# A nanobody against a Devosia RelE/ParE family toxin

The surface we are looking at is a mixed one, made of helices and neighboring strands, with charged side chains lying among hydrophobic ones. It belongs to a type II toxin-antitoxin system RelE/ParE family toxin from Devosia, and our binder is a nanobody. Every structure here comes from a model, and every effect on binding is predicted from those modelled interfaces rather than measured.

Here is the target, possibly one domain of a larger protein: MPLEINRSPKAERDAFSIWDYIAPHNPTAAEKMLRRIDKAIQMLAERPGNGRSYEEFGTGVRIFPVDNYMVFYRHSDTILTVIRILHAARDMTPDLFTD

And here is the starting nanobody: EVQLQASGGGLVQAGGSLRLSCAASGRTSSIRVTAWFRQAPGKEREFVTAINLVGGSTSYTDSVKGRFTISRDNAKNTVYLEMNSLKPEDTAVYYCATGNPLLPPGLLREDDLLYWGQGTQVTVSS

Predicted structure:
Amino acid sequence: MPLEINRSPKAERDAFSIWDYIAPHNPTAAEKMLRRIDKAIQMLAERPGNGRSYEEFGTGVRIFPVDNYMVFYRHSDTILTVIRILHAARDMTPDLFTD
Amino acid sequence: EVQLQASGGGLVQAGGSLRLSCAASGRTSSIRVTAWFRQAPGKEREFVTAINLVGGSTSYTDSVKGRFTISRDNAKNTVYLEMNSLKPEDTAVYYCATGNPLLPPGLLREDDLLYWGQGTQVTVSS
């Protein structure tokens, strides 16, 4: 049974930021990128262990790459929590993953 | 998991009206969007309309704008589709579907939705 998907407020804003970045140049590409990310999140709800563990960014934090973006998430037995969706070239610090 | 029950279809003459209902049960706290799709005989299933259950934003395919209205009653976990000025080309099985997609209602495709109802037949005679 797939986990229930919850996205943090920061992850929701990250998705908006990805759209805002790509869509002025190519709205079709922006939609395609968001759809690829969303399908990865759906797959992680079924197979939450598919991401790599990255405890240095927070307890229980896992990452999964989607093209130039990284999906940061945690999971319980019932819920997949998407913490952030960030560009892979961005400098990562633990404070990016606090609520 | 979420179960959806679509109802309200029937036979109506062109120019007539129908109201479809999509009642959700189960883990309804996990859903954020409800959409209606339709499939006419011999055709691919197509997007009709969707509503964001939290903010209430909506989207409609061009062929139904001004004639169809989607609305929600969150207390009853039910989404409605008011169909007015019906045309024979609106004849189809109407399916409701729900999920928590990352994309807004205006960009949804079939595979963005997780839970699907069994459909309800709408037939518009000329």

Numbering is sequential along each chain, without an antibody scheme. The model cannot place the starting nanobody on the toxin with confidence. Each candidate carries mutations in the nanobody and is compared with the parent, the best design up to that point.

1. We begin in CDR3 with L107E, D111N and D112V, and the candidate is a poorer predicted binder. The loop gains one acid and loses two, but neither design has a reliable position on the toxin, so contacts cannot explain the difference. We keep the starting design.

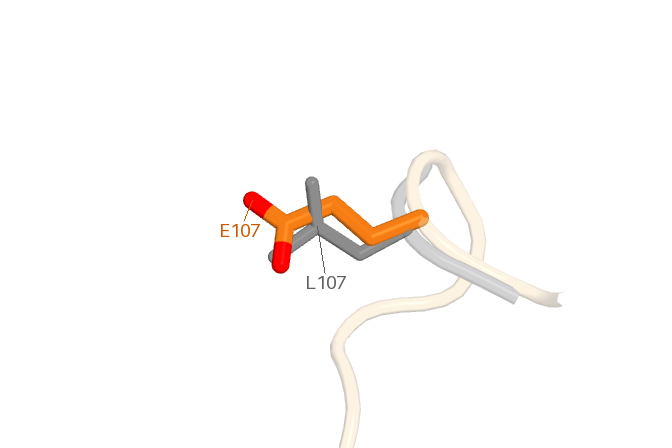
L107E, with the old binder laid onto the new pose and no target residue near enough to draw; close-ups show old side chains in gray, new ones in orange and target residues in blue. The close-ups each come from a single predicted structure, whose polar contacts are dashed; a bond that most other predictions lack is treated as absent in the text.

2. Next come G55R in CDR2 and P104M and D111E in CDR3, and the modelled interface improves. The nanobody now has a defined position. Its Arg55 rests against target Phe16, its Met104 lies on target Phe16 and Trp19, and its Glu111 makes no lasting contact. Flexible, nonpolar methionine plausibly suits that aromatic patch, though we cannot divide the credit. This candidate becomes the parent.

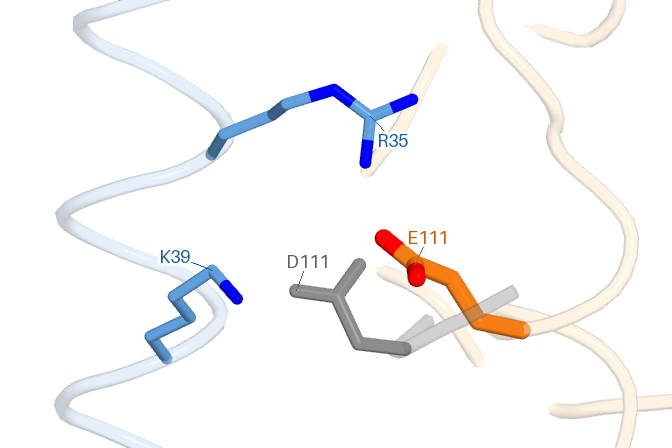
D111E, drawn with target Arg35 and Lys39.

3. R32W, alone in CDR1, is expected to reduce affinity sharply. The parent's Arg32 hydrogen-bonds to target Asn6 and forms a salt bridge with target Glu12; with tryptophan, the model no longer finds a dependable placement. We can infer that this polar spot suits a long, positive hydrogen-bond donor better than a bulky, uncharged ring.

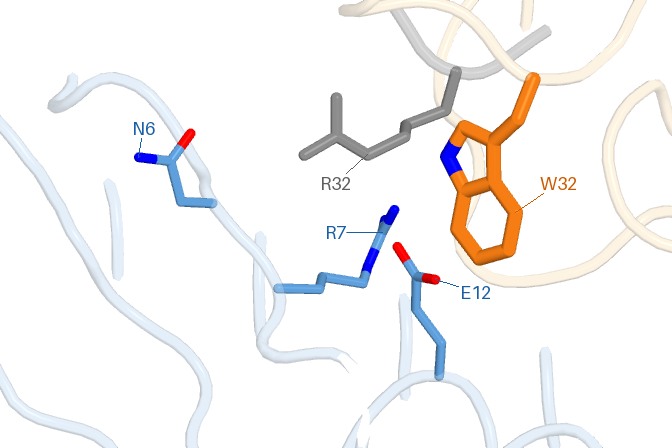
R32W beside target Asn6, Arg7 and Glu12.

4. With R27H in CDR1 and P101Y and L103D in CDR3, the candidate is far less likely to bind, by the model. In the parent, Arg27 pairs with target Glu4, the Pro101 backbone hydrogen-bonds to target Arg7, and Leu103 leans on target Leu34 and Arg35. The binding position now becomes uncertain. A weakened charge, a loosened loop or an acid in a nonpolar contact could each contribute.

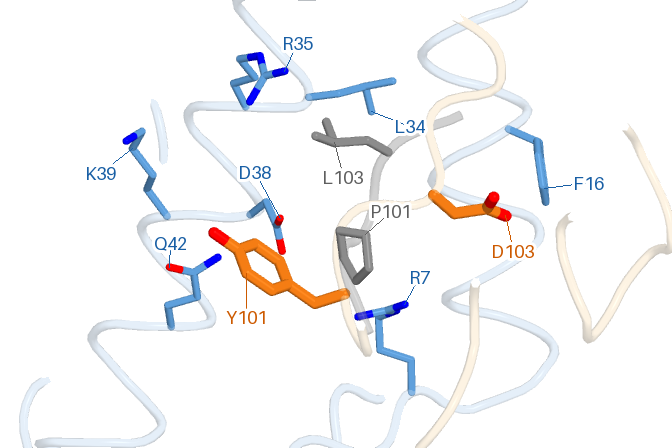
L103D and P101Y laid onto the parent's pose, near target Arg7, Leu34, Arg35 and Asp38.

5. The single CDR3 mutation N100P is computed to be strongly unfavorable. The parent's Asn100 hydrogen-bonds to the backbone of target Ile5 and to target Arg7, using both its side chain and its main chain. Proline has neither a polar side chain nor a backbone NH, and it restricts the loop's shape, which probably explains why no convincing arrangement remains.

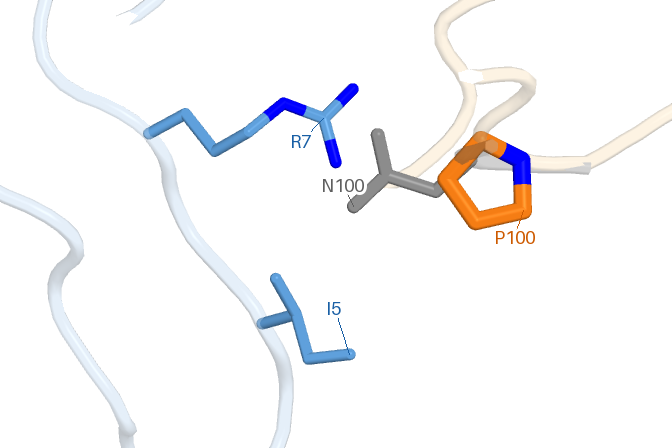
N100P laid onto the parent's pose, with target Ile5 and Arg7.

6. S29R and S30V in CDR1, together with N52F in CDR2, leave predicted binding about unchanged. Nanobody position 29 goes from no steady contact to grazing target Glu4, and Val30 sits against that glutamate where serine only brushed it and Ile5. The nanobody's Phe52 gives up a faint contact with target Phe16, while its Val54 settles onto target Glu12 and Phe16. These small shifts bring no net gain, so the parent stays.

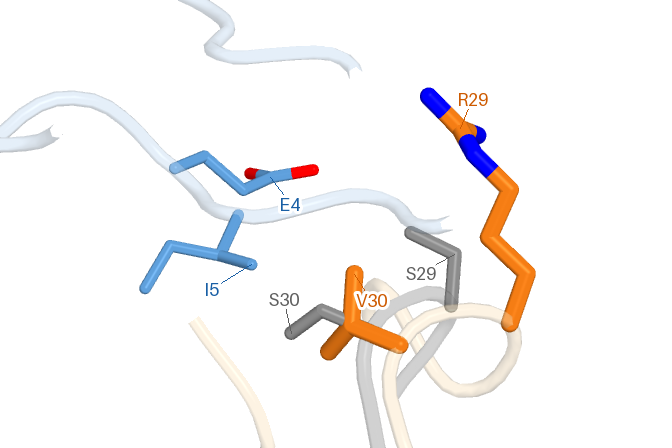
S30V and S29R near target Glu4 and Ile5.

7. Now we make N100Q, L102D and R109E in CDR3, and the modelled interface deteriorates badly. The parent's Leu102 nestles among target Arg7, Ala15, Ile37, Asp38 and Ile85, and its Arg109 forms a salt bridge with target Glu31. Each new acid would therefore face a target acid, while glutamine lengthens the hydrogen-bonding side chain at nanobody position 100. Any of these could be why the placement becomes unreliable.

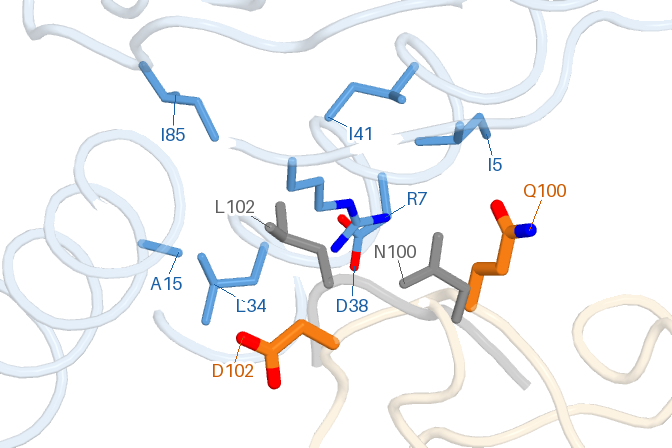
L102D and N100Q, with target residues including Ile5, Arg7, Ala15 and Asp38.

8. Combining P101Y, L103G and M104L in CDR3 gives a much poorer predicted binder, with no settled orientation. Glycine removes the side chain that meets target Leu34 and Arg35, and leucine has less reach than methionine toward target Phe16 and Trp19. Losing a proline while adding a glycine may also make the loop too flexible.

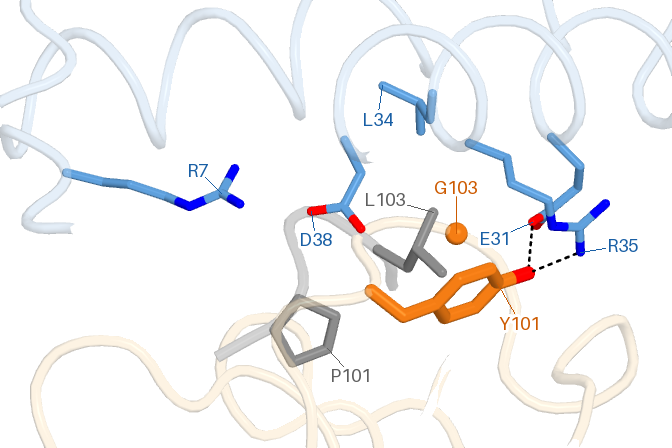
P101Y and L103G beside target Arg7, Glu31, Leu34, Arg35 and Asp38.

9. R32W in CDR1, with L102R and R109E in CDR3, is expected to reduce affinity greatly. Again the model cannot seat the nanobody with confidence. The salt bridges to target Glu12 and Glu31 lose their arginines, and a charge replaces leucine in a partly hydrophobic pocket. Since R32W is so damaging alone, we learn little about the other two.

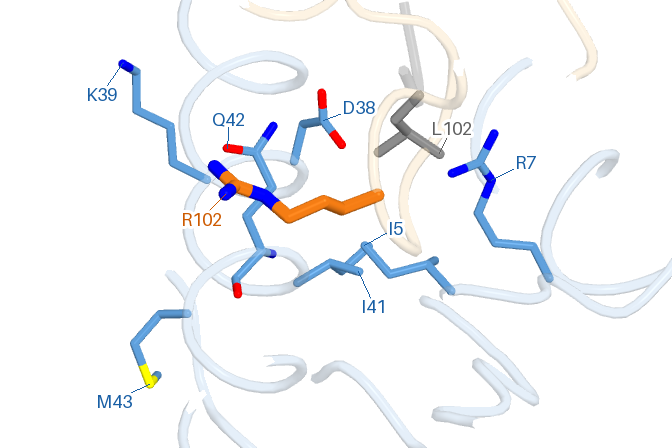
L102R laid onto the parent's pose, among target residues including Arg7, Asp38 and Ile41.

10. For N100D, L102F and L103G in CDR3, the computed effect is very unfavorable. Aspartate lacks the amide donor that asparagine can offer the backbone of target Ile5. Phenylalanine may crowd the pocket by target Ala15 and Ile37, and glycine leaves no side chain for target Leu34 and Arg35. With no trustworthy complex to inspect, these remain possibilities.

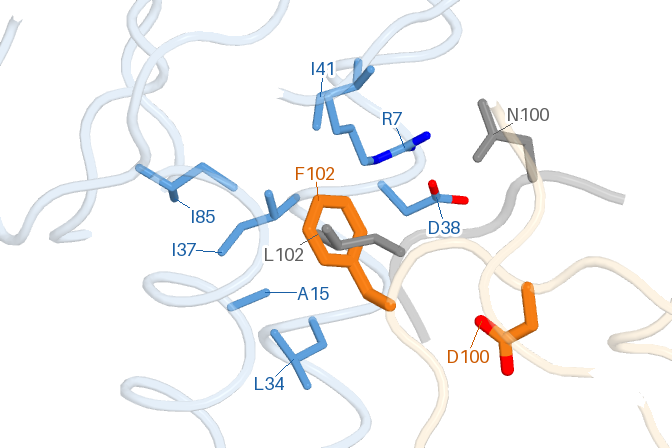
L102F and N100D, with target residues including Arg7, Ala15, Ile37 and Asp38.

11. S29A and S30A in CDR1, plus R109S in CDR3, make binding much less likely, by the model, and its geometry uncertain. The parent's two serines do little: Ser30 just skims target Glu4 and Ile5, and Ser29 has no regular partner. Suspicion falls on the loss of nanobody Arg109, which pairs with target Glu31 and lies along target Arg35 despite their shared charge, but that mutation is not isolated.

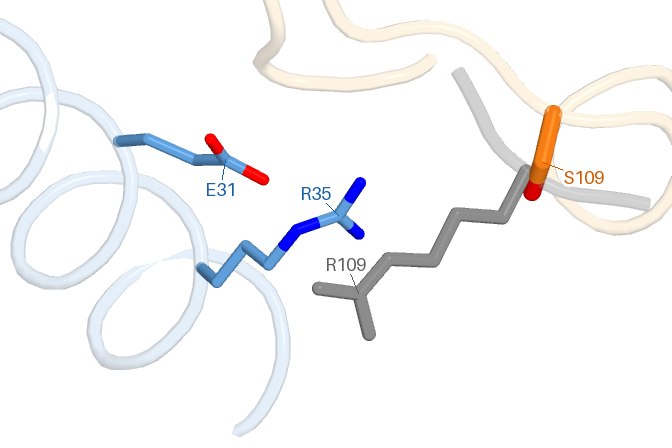
R109S opposite target Glu31 and Arg35.

12. R55V, alone in CDR2, yields a better predicted binder. Valine keeps the contact with target Phe16. Nearby, the nanobody's Asn52 gains a hydrogen bond to target Glu12, and its Val54 comes to rest on target Pro9 and Glu12. In exchange, its Arg32 loses the salt bridge to Glu12, and CDR3 loses some packing against target Leu34 and Arg35. A compact hydrophobic side chain seems to seat CDR2 more snugly, and we carry Val55 into the new parent.

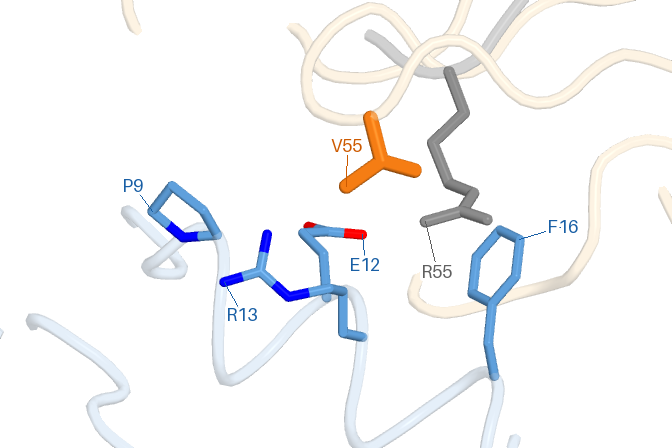
R55V with target Pro9, Glu12, Arg13 and Phe16.

13. With R32W in CDR1 and P101Y and R109T in CDR3, the modelled interface deteriorates severely and the pose is in doubt. The parent uses these positions for hydrogen bonds to target Asn6 and Arg7 and the salt bridge to target Glu31. Its Arg32 was not paired with target Glu12 in this model, so that residue's hydrogen bond may matter too, though the accompanying mutations prevent a firm conclusion.

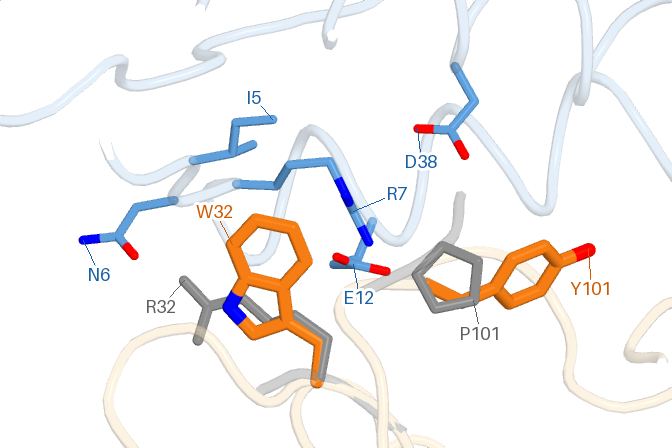
R32W and P101Y laid onto the parent's pose, with target Ile5, Asn6, Arg7, Glu12 and Asp38.

14. S29F in CDR1, S57N in CDR2 and L103V in CDR3 are together expected to enhance affinity greatly. Where nanobody Ser29 hydrogen-bonded to target Glu4, phenylalanine spreads across target Glu4, Asn6 and Ile79. The nanobody's Ser30 takes over the bond to Glu4, and its Arg32 gains packing and a hydrogen bond at target Arg7, while CDR3 sheds a few contacts. Asn57 and Val103 keep their predecessors' contacts with target Phe16 and Arg35, respectively. The ring's coverage of the strands is the likeliest explanation, but all three mutations enter the new parent together.

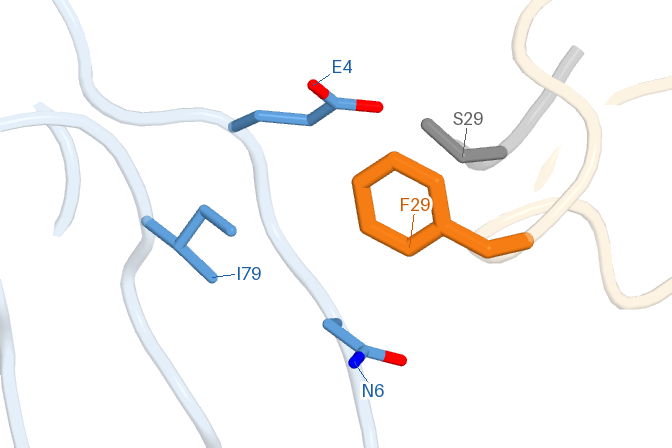
S29F beside target Glu4, Asn6 and Ile79.

15. A candidate with N100L, L102Y and R109K in CDR3 is a far poorer predicted binder, and the model is unsure where it sits. Leucine's side chain cannot hydrogen-bond to the backbone of target Ile5, and tyrosine may be too large for the pocket at target Ala15 and Ile37. Lysine keeps the charge facing target Glu31, but with less reach than arginine.

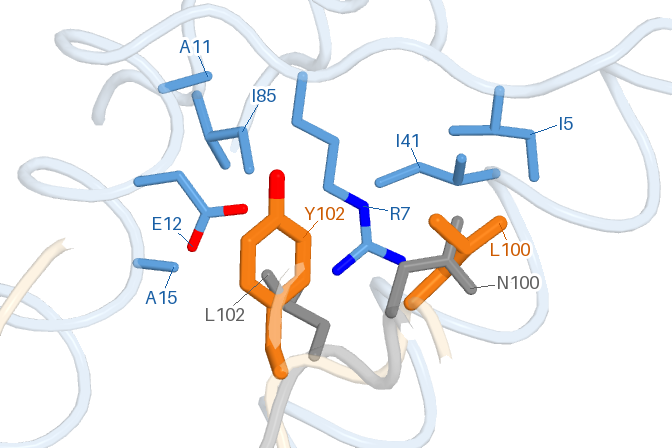
L102Y and N100L among target residues including Ile5, Arg7, Ala15 and Ile85.

16. F29G in CDR1, with P101I and R109K in CDR3, is computed to be highly unfavorable. Here we can inspect the complex. The nanobody's Gly29 only brushes target Glu4 and Ile5, and neighboring CDR1 hydrogen bonds vanish. Its Ile101 touches target Asp38 but lacks proline's backbone bond to target Arg7. Its Lys109 loses the salt bridge to target Glu31 while staying near positive Arg35, suggesting that charge alone is not enough.

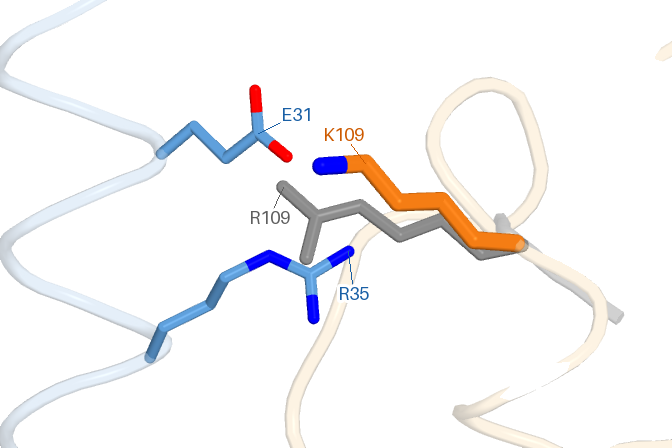
R109K with target Glu31 and Arg35.

17. We try F29N in CDR1, V54L in CDR2 and R109H in CDR3, and the candidate is much less likely to bind, by the model. The nanobody's Leu54 meets target Pro9 and Glu12, as valine did. But its Asn29 scarcely reaches target Glu4, and its His109 only skims target Glu31 and Arg35. The missing ring and salt bridge probably outweigh the few contacts CDR3 gains elsewhere.

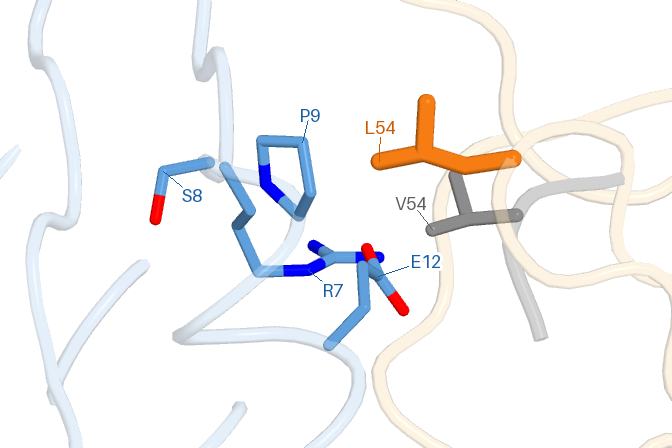
V54L near target Arg7, Ser8, Pro9 and Glu12.

18. V55G, alone in CDR2, is expected to reduce affinity steeply. In the parent, Val55 fits against target Glu12, Arg13 and Phe16, whereas glycine hardly reaches Phe16. The nanobody's Asn52 also loses its hydrogen bond to Glu12, and its Val54 leaves target Pro9. With valine outperforming both arginine and glycine, we infer that a modest hydrophobic side chain here supports the surrounding loop.

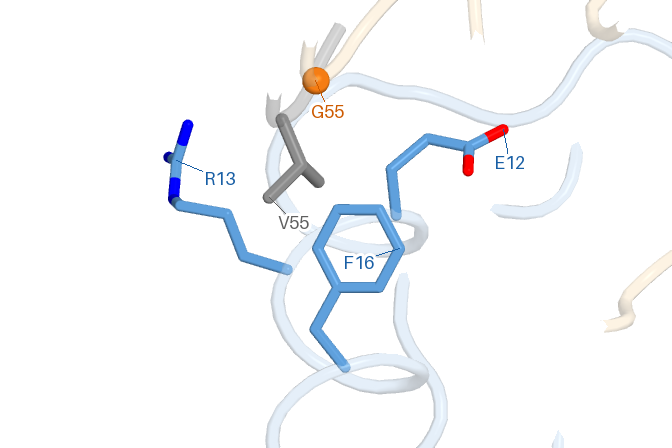
V55G beside target Glu12, Arg13 and Phe16.

The best design overall is candidate 14, carrying S29F, G55V, S57N, L103V, P104M and D111E relative to the start. It is a far better predicted binder, with a confidently modelled interface.

Its sequence is: EVQLQASGGGLVQAGGSLRLSCAASGRTFSIRVTAWFRQAPGKEREFVTAINLVVGNTSYTDSVKGRFTISRDNAKNTVYLEMNSLKPEDTAVYYCATGNPLVMPGLLREEDLLYWGQGTQVTVSS

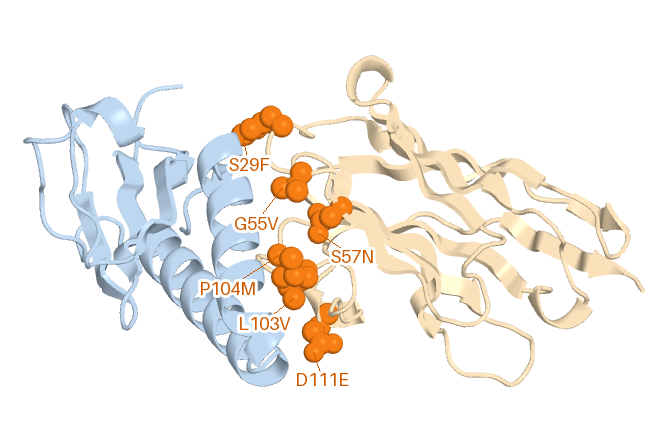
The whole final complex, with the target in pale blue, the binder in pale orange and side chains that differ from the start as orange spheres.

So what does this target want? Along its strands, the predictions favor an aromatic ring at nanobody position 29 over target Glu4, Asn6 and Ile79, with the nanobody's Arg27 and Ser30 serving Glu4. They favor arginine at nanobody position 32, bridging target Asn6, Arg7 and Glu12, and a compact hydrophobe at position 55 against target Glu12, Arg13 and Phe16.

In CDR3, the favored designs keep Asn100 and Pro101 for hydrogen bonds to target Ile5 and Arg7, and Leu102 for the pocket by target Ala15 and Ile37. The nanobody's Val103 rests on target Arg35, while its Met104 and Leu107 cover the aromatic patch around target Trp19. Salt bridges complete the site, from nanobody Arg109 to target Glu31 and from nanobody Asp112 to target Arg35.

The clearest things to avoid, each tested alone, are tryptophan at nanobody position 32, glycine at 55 and proline at 100. The predictions also disfavor small residues in place of Phe29, charge or extra bulk at 102, and replacing Pro101 or Arg109, although that evidence comes only from mutations made in combination.